Substitutions in a minibinder against Chlorobium phaeobacteroides EngB

The target was the probable GTP-binding protein EngB from Chlorobium phaeobacteroides.

Target sequence: MKIRNATFYKSVSAIDHLPKEQLPEIVFVGRSNVGKSTLLNSLTARKGLAKTSSTPGKTQLINYFVINESCYFVDLPGYGYAKVDKGKKYEWGKLLSHYVSTRDSITLVVLLIDSRHPDMESDHLMAEFLEHCGRPYGVVLTKYDKLKQQAKAAARLAVKSYSLKSKFIVNYSAISGQGKEELLEQLAIYTG

Starting binder sequence: MTEREREKEELKRKLIEATKPMNLLEVYEYKFILLMMGTVEDFIEVVDEVMRKAVAEKERRMR

Every structure and every effect on binding described here was predicted by computation, and none was measured.

1. G38Y came out behind the starting design in the prediction. Binder Gly38 sat in a loop, just grazing target Tyr81, Ala82 and Val84. With tyrosine there, the binder could not be placed reliably, so the new contacts are unknown. The loop may need glycine's flexibility or lack room for a ring. The starting design remained the baseline.

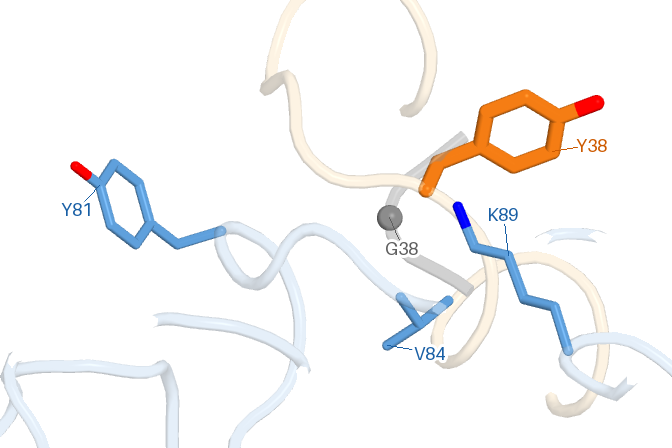
G38Y, with the old residue in gray, the new side chain in orange, and target Tyr81, Val84 and Lys89 in blue. In every panel, a dashed line is a polar contact in that particular model; a bond that most other predictions lack is treated as absent in the text.

2. L35D/D42S was predicted to be deleterious. Binder Leu35, on helix 2, had nestled against target Tyr79, Ser122 and Met126, while Asp42, on helix 3, had no consistent partner. The mutant's binding position was uncertain. Burying a charge in a largely hydrophobic patch is the likelier cause, though neither substitution was tried alone.

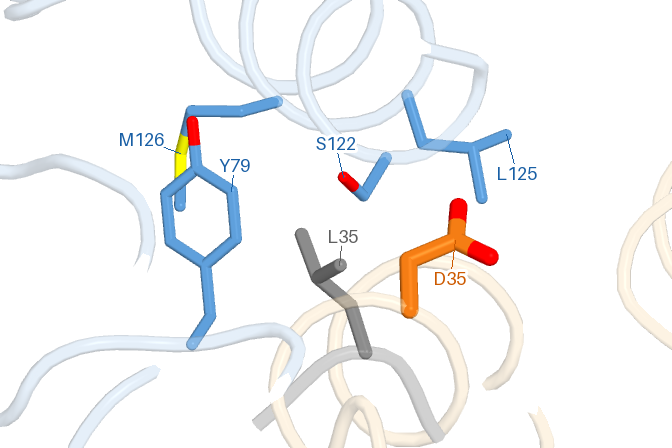
L35D, laid onto the earlier design's pose, with target Tyr79, Ser122, Leu125 and Met126.

3. L25D came out far ahead in the prediction. On binder helix 2, Leu25 had only brushed target His132, whereas aspartate hydrogen-bonded to it. Binder Tyr28 also gained contact with target Phe129, and binder Glu29 with target Ser97. A carboxylate is a good partner for a histidine ring, and this bond may have helped seat the helix. The mutant became the baseline.

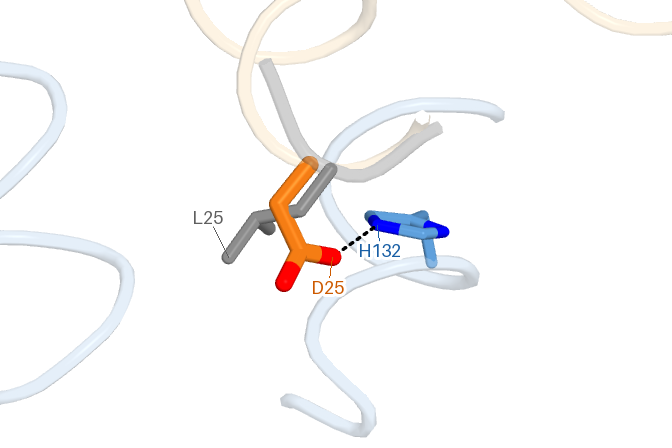
L25D beside target His132.

4. D25Q/D48K fell behind that baseline in the prediction. Binder Gln25 kept the hydrogen bond to target His132, and Lys48, on helix 3, turned a like-charge pairing with target Glu121 into a salt bridge. However, binder Leu24 lost contact with target His132, as did binder Tyr28 with target Phe129. Those losses may have outweighed the salt bridge, but either substitution could be responsible.

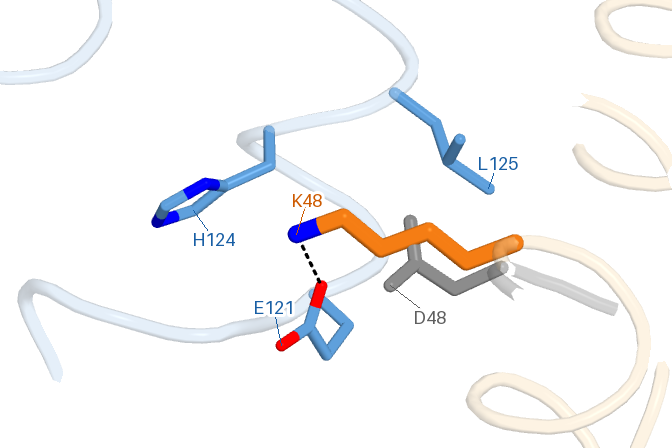
D48K with target Glu121, His124 and Leu125.

5. K58E was predicted to be deleterious. Neither side chain engaged the target from this position on binder helix 3. Elsewhere, target Leu125 traded binder Ile44 for Val40, and binder Glu29 left target Ser97. The contacts offer no clear explanation.

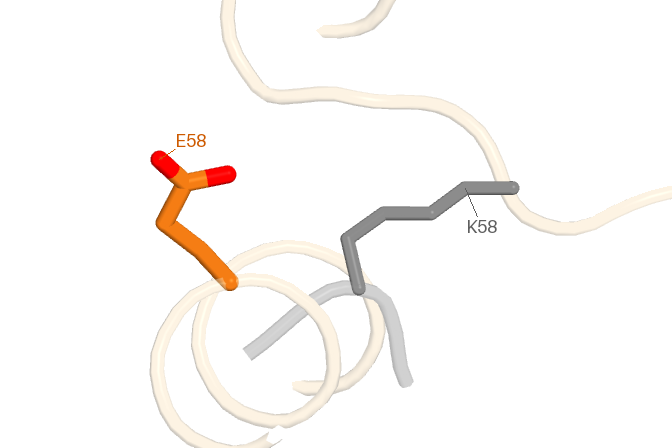
K58E, with the old binder laid onto the new pose and no target residue near enough to draw.

6. For K31Q/M37E, the predicted effect was strongly beneficial. Both positions lie on binder helix 2. Lys31 had formed a salt bridge with target Glu128, while glutamine lay against target Leu125 and hydrogen-bonded to its backbone. Binder Met37 had rested on target Lys89 and Tyr90, while glutamate hydrogen-bonded to the backbone of Tyr90. Nearby contacts shifted too: binder Leu35 exchanged target Tyr79 for Leu125, and binder Glu29 exchanged target Ser97 for Lys94. Bonds to the main chain may have positioned the helix more precisely, though the credit cannot be divided. Both substitutions were carried forward.

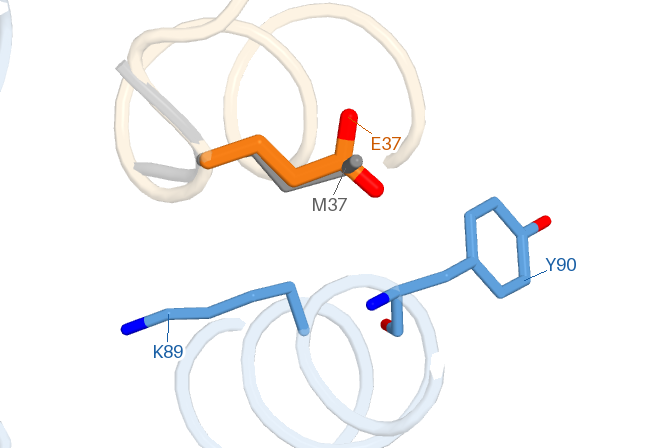
M37E with target Lys89 and Tyr90.

7. Y28P/E41D landed far behind in the prediction. Binder Tyr28, on helix 2, had covered target Glu128, Phe129 and His132. Binder Glu41, on helix 3, had formed a salt bridge with target Arg31 and touched Gly80. No dependable complex emerged for the mutant. Proline removes the aromatic surface and tends to disrupt helices, and aspartate may be too short to reach the arginine, so either could have done the damage.

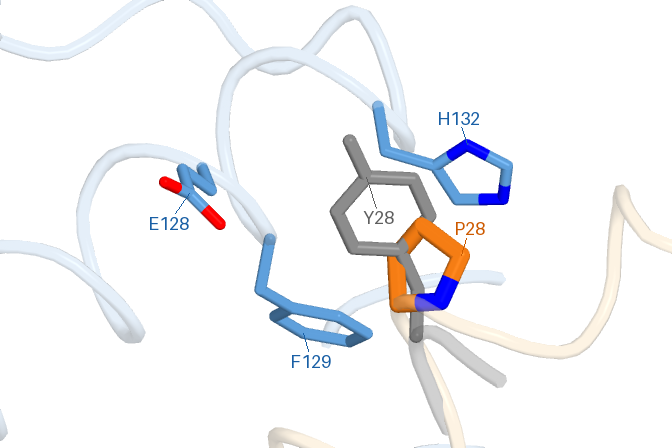
Y28P with target Glu128, Phe129 and His132.

8. A18V/Y30L was predicted to be deleterious. Position 18, on binder helix 1, stayed out of the interface. On helix 2, Tyr30 had leaned on target Tyr90, and leucine did not keep that contact. Losing the aromatic pairing is a plausible cause, although valine, a poorer helix former than alanine, may have contributed.

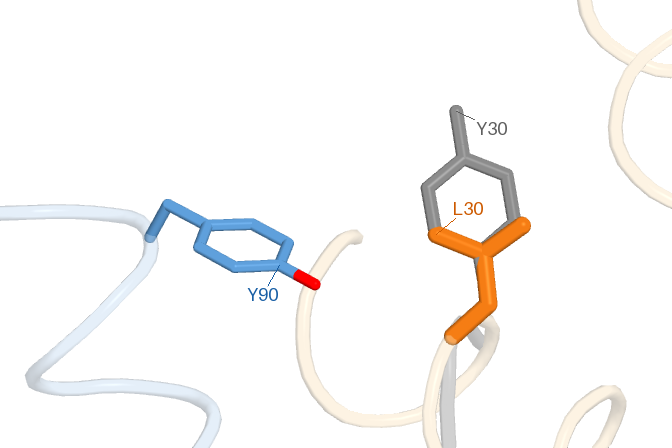
Y30L beside target Tyr90.

9. D48I came out behind in the prediction. Binder Asp48 had touched target Glu121, and isoleucine reached Leu125 as well. Binder Leu35 regained target Tyr79, while binder Ile44 lost target Ser122. Removing an acid beside a target acid was evidently not enough, perhaps because the branched side chain disturbed its neighbor one turn away.

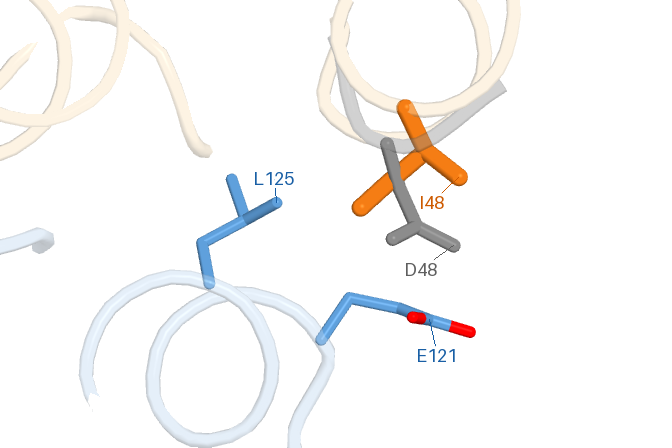
D48I with target Glu121 and Leu125.

10. V40P/D48A was predicted to be beneficial. Position 40, in the binder loop before helix 3, had no lasting target contact in either form. Binder Ala48 met target Glu121 and Leu125, as isoleucine had. Binder Glu41 gave up target Gly80 for contact with Met120 and hydrogen bonds to the backbone of Glu121 and Ser122. A small, uncharged residue at 48 may let the helix settle closer, which would fit the lysine and isoleucine results, but proline could also have helped by stiffening the loop. This pair joined the baseline.

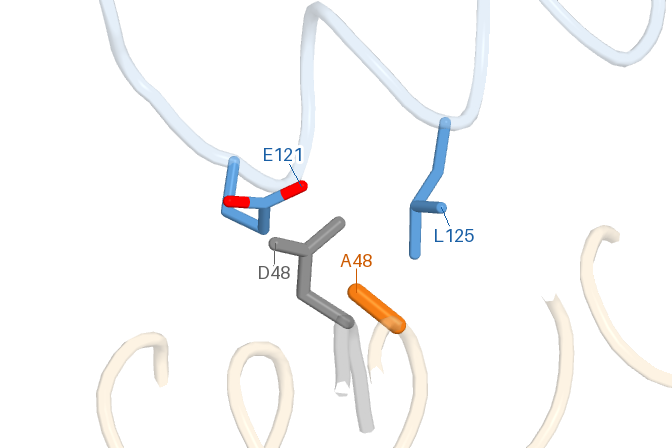
D48A with target Glu121 and Leu125.

11. F32Y/T39I came out about level in the prediction and was not kept. On binder helix 2, tyrosine met the same target residues as Phe32 had: Leu96, Ser97, Met126 and Phe129. Binder loop position 39 skimmed target Gly80 and Tyr81 with either side chain. The pocket around the ring appeared to tolerate a hydroxyl without rewarding it.

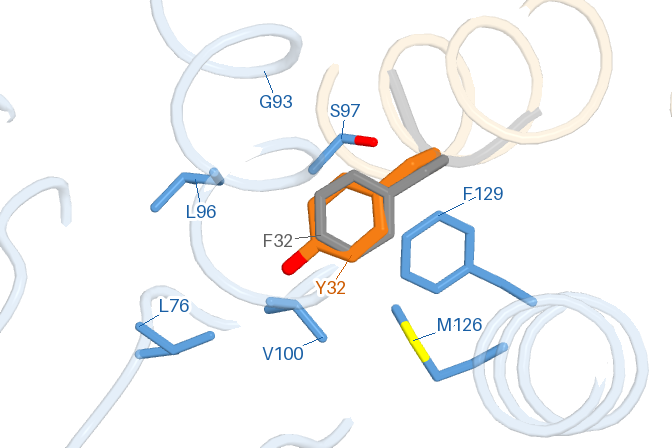
F32Y among target residues including Leu96, Ser97, Met126 and Phe129.

12. E29S/I44L was predicted to be neutral, so the baseline stood. Binder Glu29, on helix 2, had lain against target Lys94, while serine hydrogen-bonded to target Ser97. On helix 3, Leu44 kept isoleucine's contacts with target Glu121 and Ser122 and added Leu125. Losses may have offset these gains, since binder Leu24 left target His132 and binder Leu35 lost its backbone hydrogen bond with target Gly80.

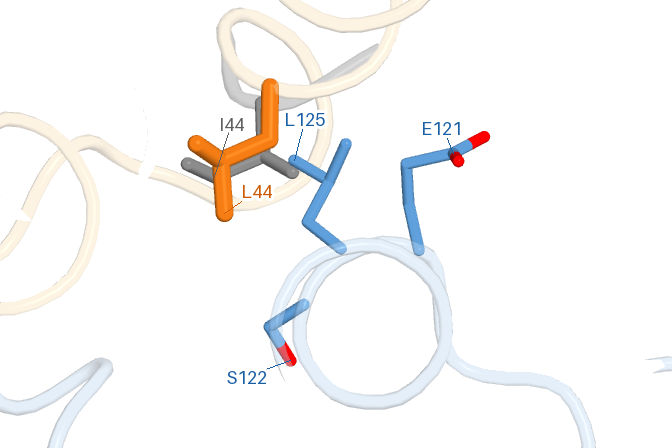
I44L with target Glu121, Ser122 and Leu125.

13. The prediction put F32M/I44R far behind. Binder Met32 kept most of phenylalanine's partners but exchanged target Leu96 for Gly93. Binder Arg44 abandoned target Glu121 and Ser122 to hydrogen-bond with the backbone of Gly80. Binder Arg52 gained a hydrogen bond to target His124, but binder Glu41 lost its bonds to target Ser122. A flexible chain may fill the pocket less well than a ring, or the long arginine may have unsettled Glu41.

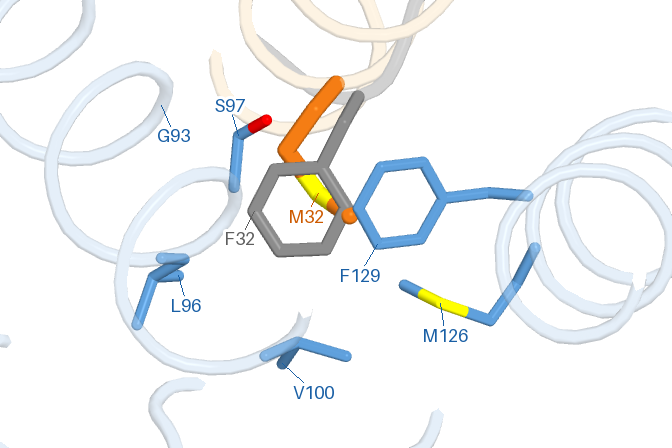
F32M among target residues including Gly93, Leu96, Met126 and Phe129.

14. E37K/I44V made little predicted difference and was not carried forward. Binder Glu37 had been resting against target Lys89 and Tyr90, whereas lysine only grazed Lys89. Binder Val44 preserved the contacts with target Glu121 and Ser122. Tolerance of a charge reversal suggests that the negative charge at 37 was not essential.

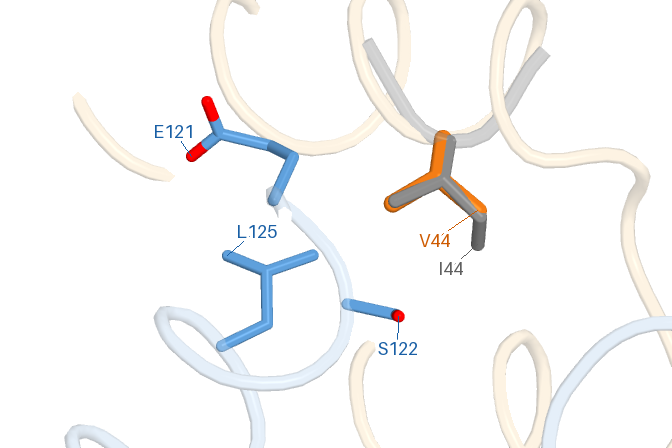
I44V with target Glu121, Ser122 and Leu125.

15. E29Q/E37D was predicted to be neutral, leaving the baseline unchanged. In place of glutamate's contact with target Lys94, binder Gln29 made only glancing contact with Lys94, Ser97 and Phe129. The shorter binder Asp37 held target Lys89 but lost Tyr90. Both binder positions seemed to accept a range of polar side chains.

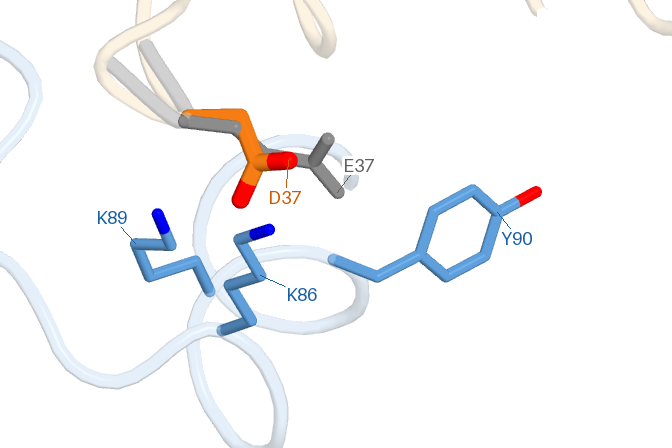
E37D with target Lys86, Lys89 and Tyr90.

16. Y30V/R52H came out roughly even with the baseline in the prediction and was not adopted. By now binder Tyr30 only brushed target Tyr90, which may be why losing that contact with valine mattered little, unlike in the earlier mutant with leucine. Binder Arg52, on helix 3, had formed salt bridges with target Glu121 and Glu128. Histidine lay against Glu128 and hydrogen-bonded to it, apparently an adequate replacement.

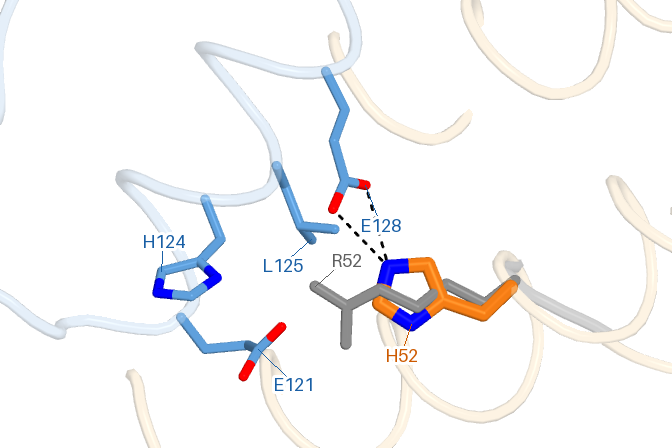
R52H with target Glu121, His124, Leu125 and Glu128.

The best design overall was mutant 10, carrying L25D/K31Q/M37E/V40P/D48A. It came out far ahead of the start in the prediction, with a confidently modelled interface.

Final binder sequence: MTEREREKEELKRKLIEATKPMNLDEVYEYQFILLMEGTPEDFIEVVAEVMRKAVAEKERRMR

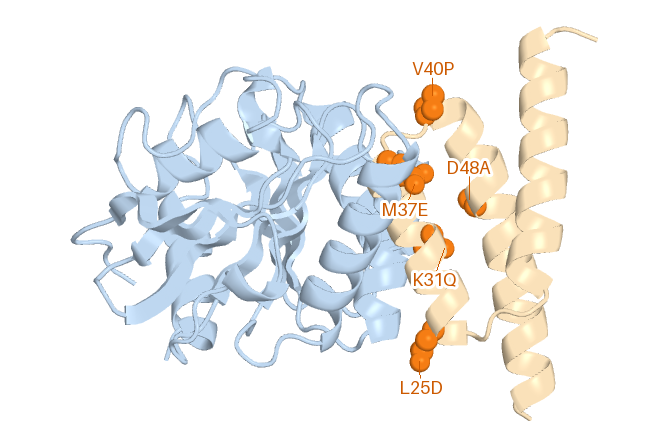
The final complex, with the target in pale blue, the binder in pale orange, and side chains that differ from the start as orange spheres.

The predictions favored a binder whose helix 2 presents a hydrophobic face to EngB. At its center, Phe32 or a tyrosine sat against target Leu96, Met126 and Phe129. Binder Tyr28, Ile33, Leu35 and Met36 covered the surrounding surface, including target Tyr79, Tyr90 and His132, although 33 and 36 were never varied. Polar anchors flanked this face. Binder Asp25, bonded to target His132, was the only substitution to give a gain on its own. Binder Gln31 bonded to the backbone of target Leu125, and binder Glu41 reached target Arg31, Glu121 and Ser122.

On and just before binder helix 3, the predictions favored an aliphatic residue at 44 and alanine at 48 together with Pro40. Binder positions 29, 37 and 52 tolerated other polar residues. The predictions argued against tyrosine at 38, isoleucine at 48 and glutamate at 58. With the caveat that these came in pairs, they also disfavored proline at 28, loss of the ring at 32, an acid at 35, a shorter acid at 41, and long basic side chains at 44 or 48.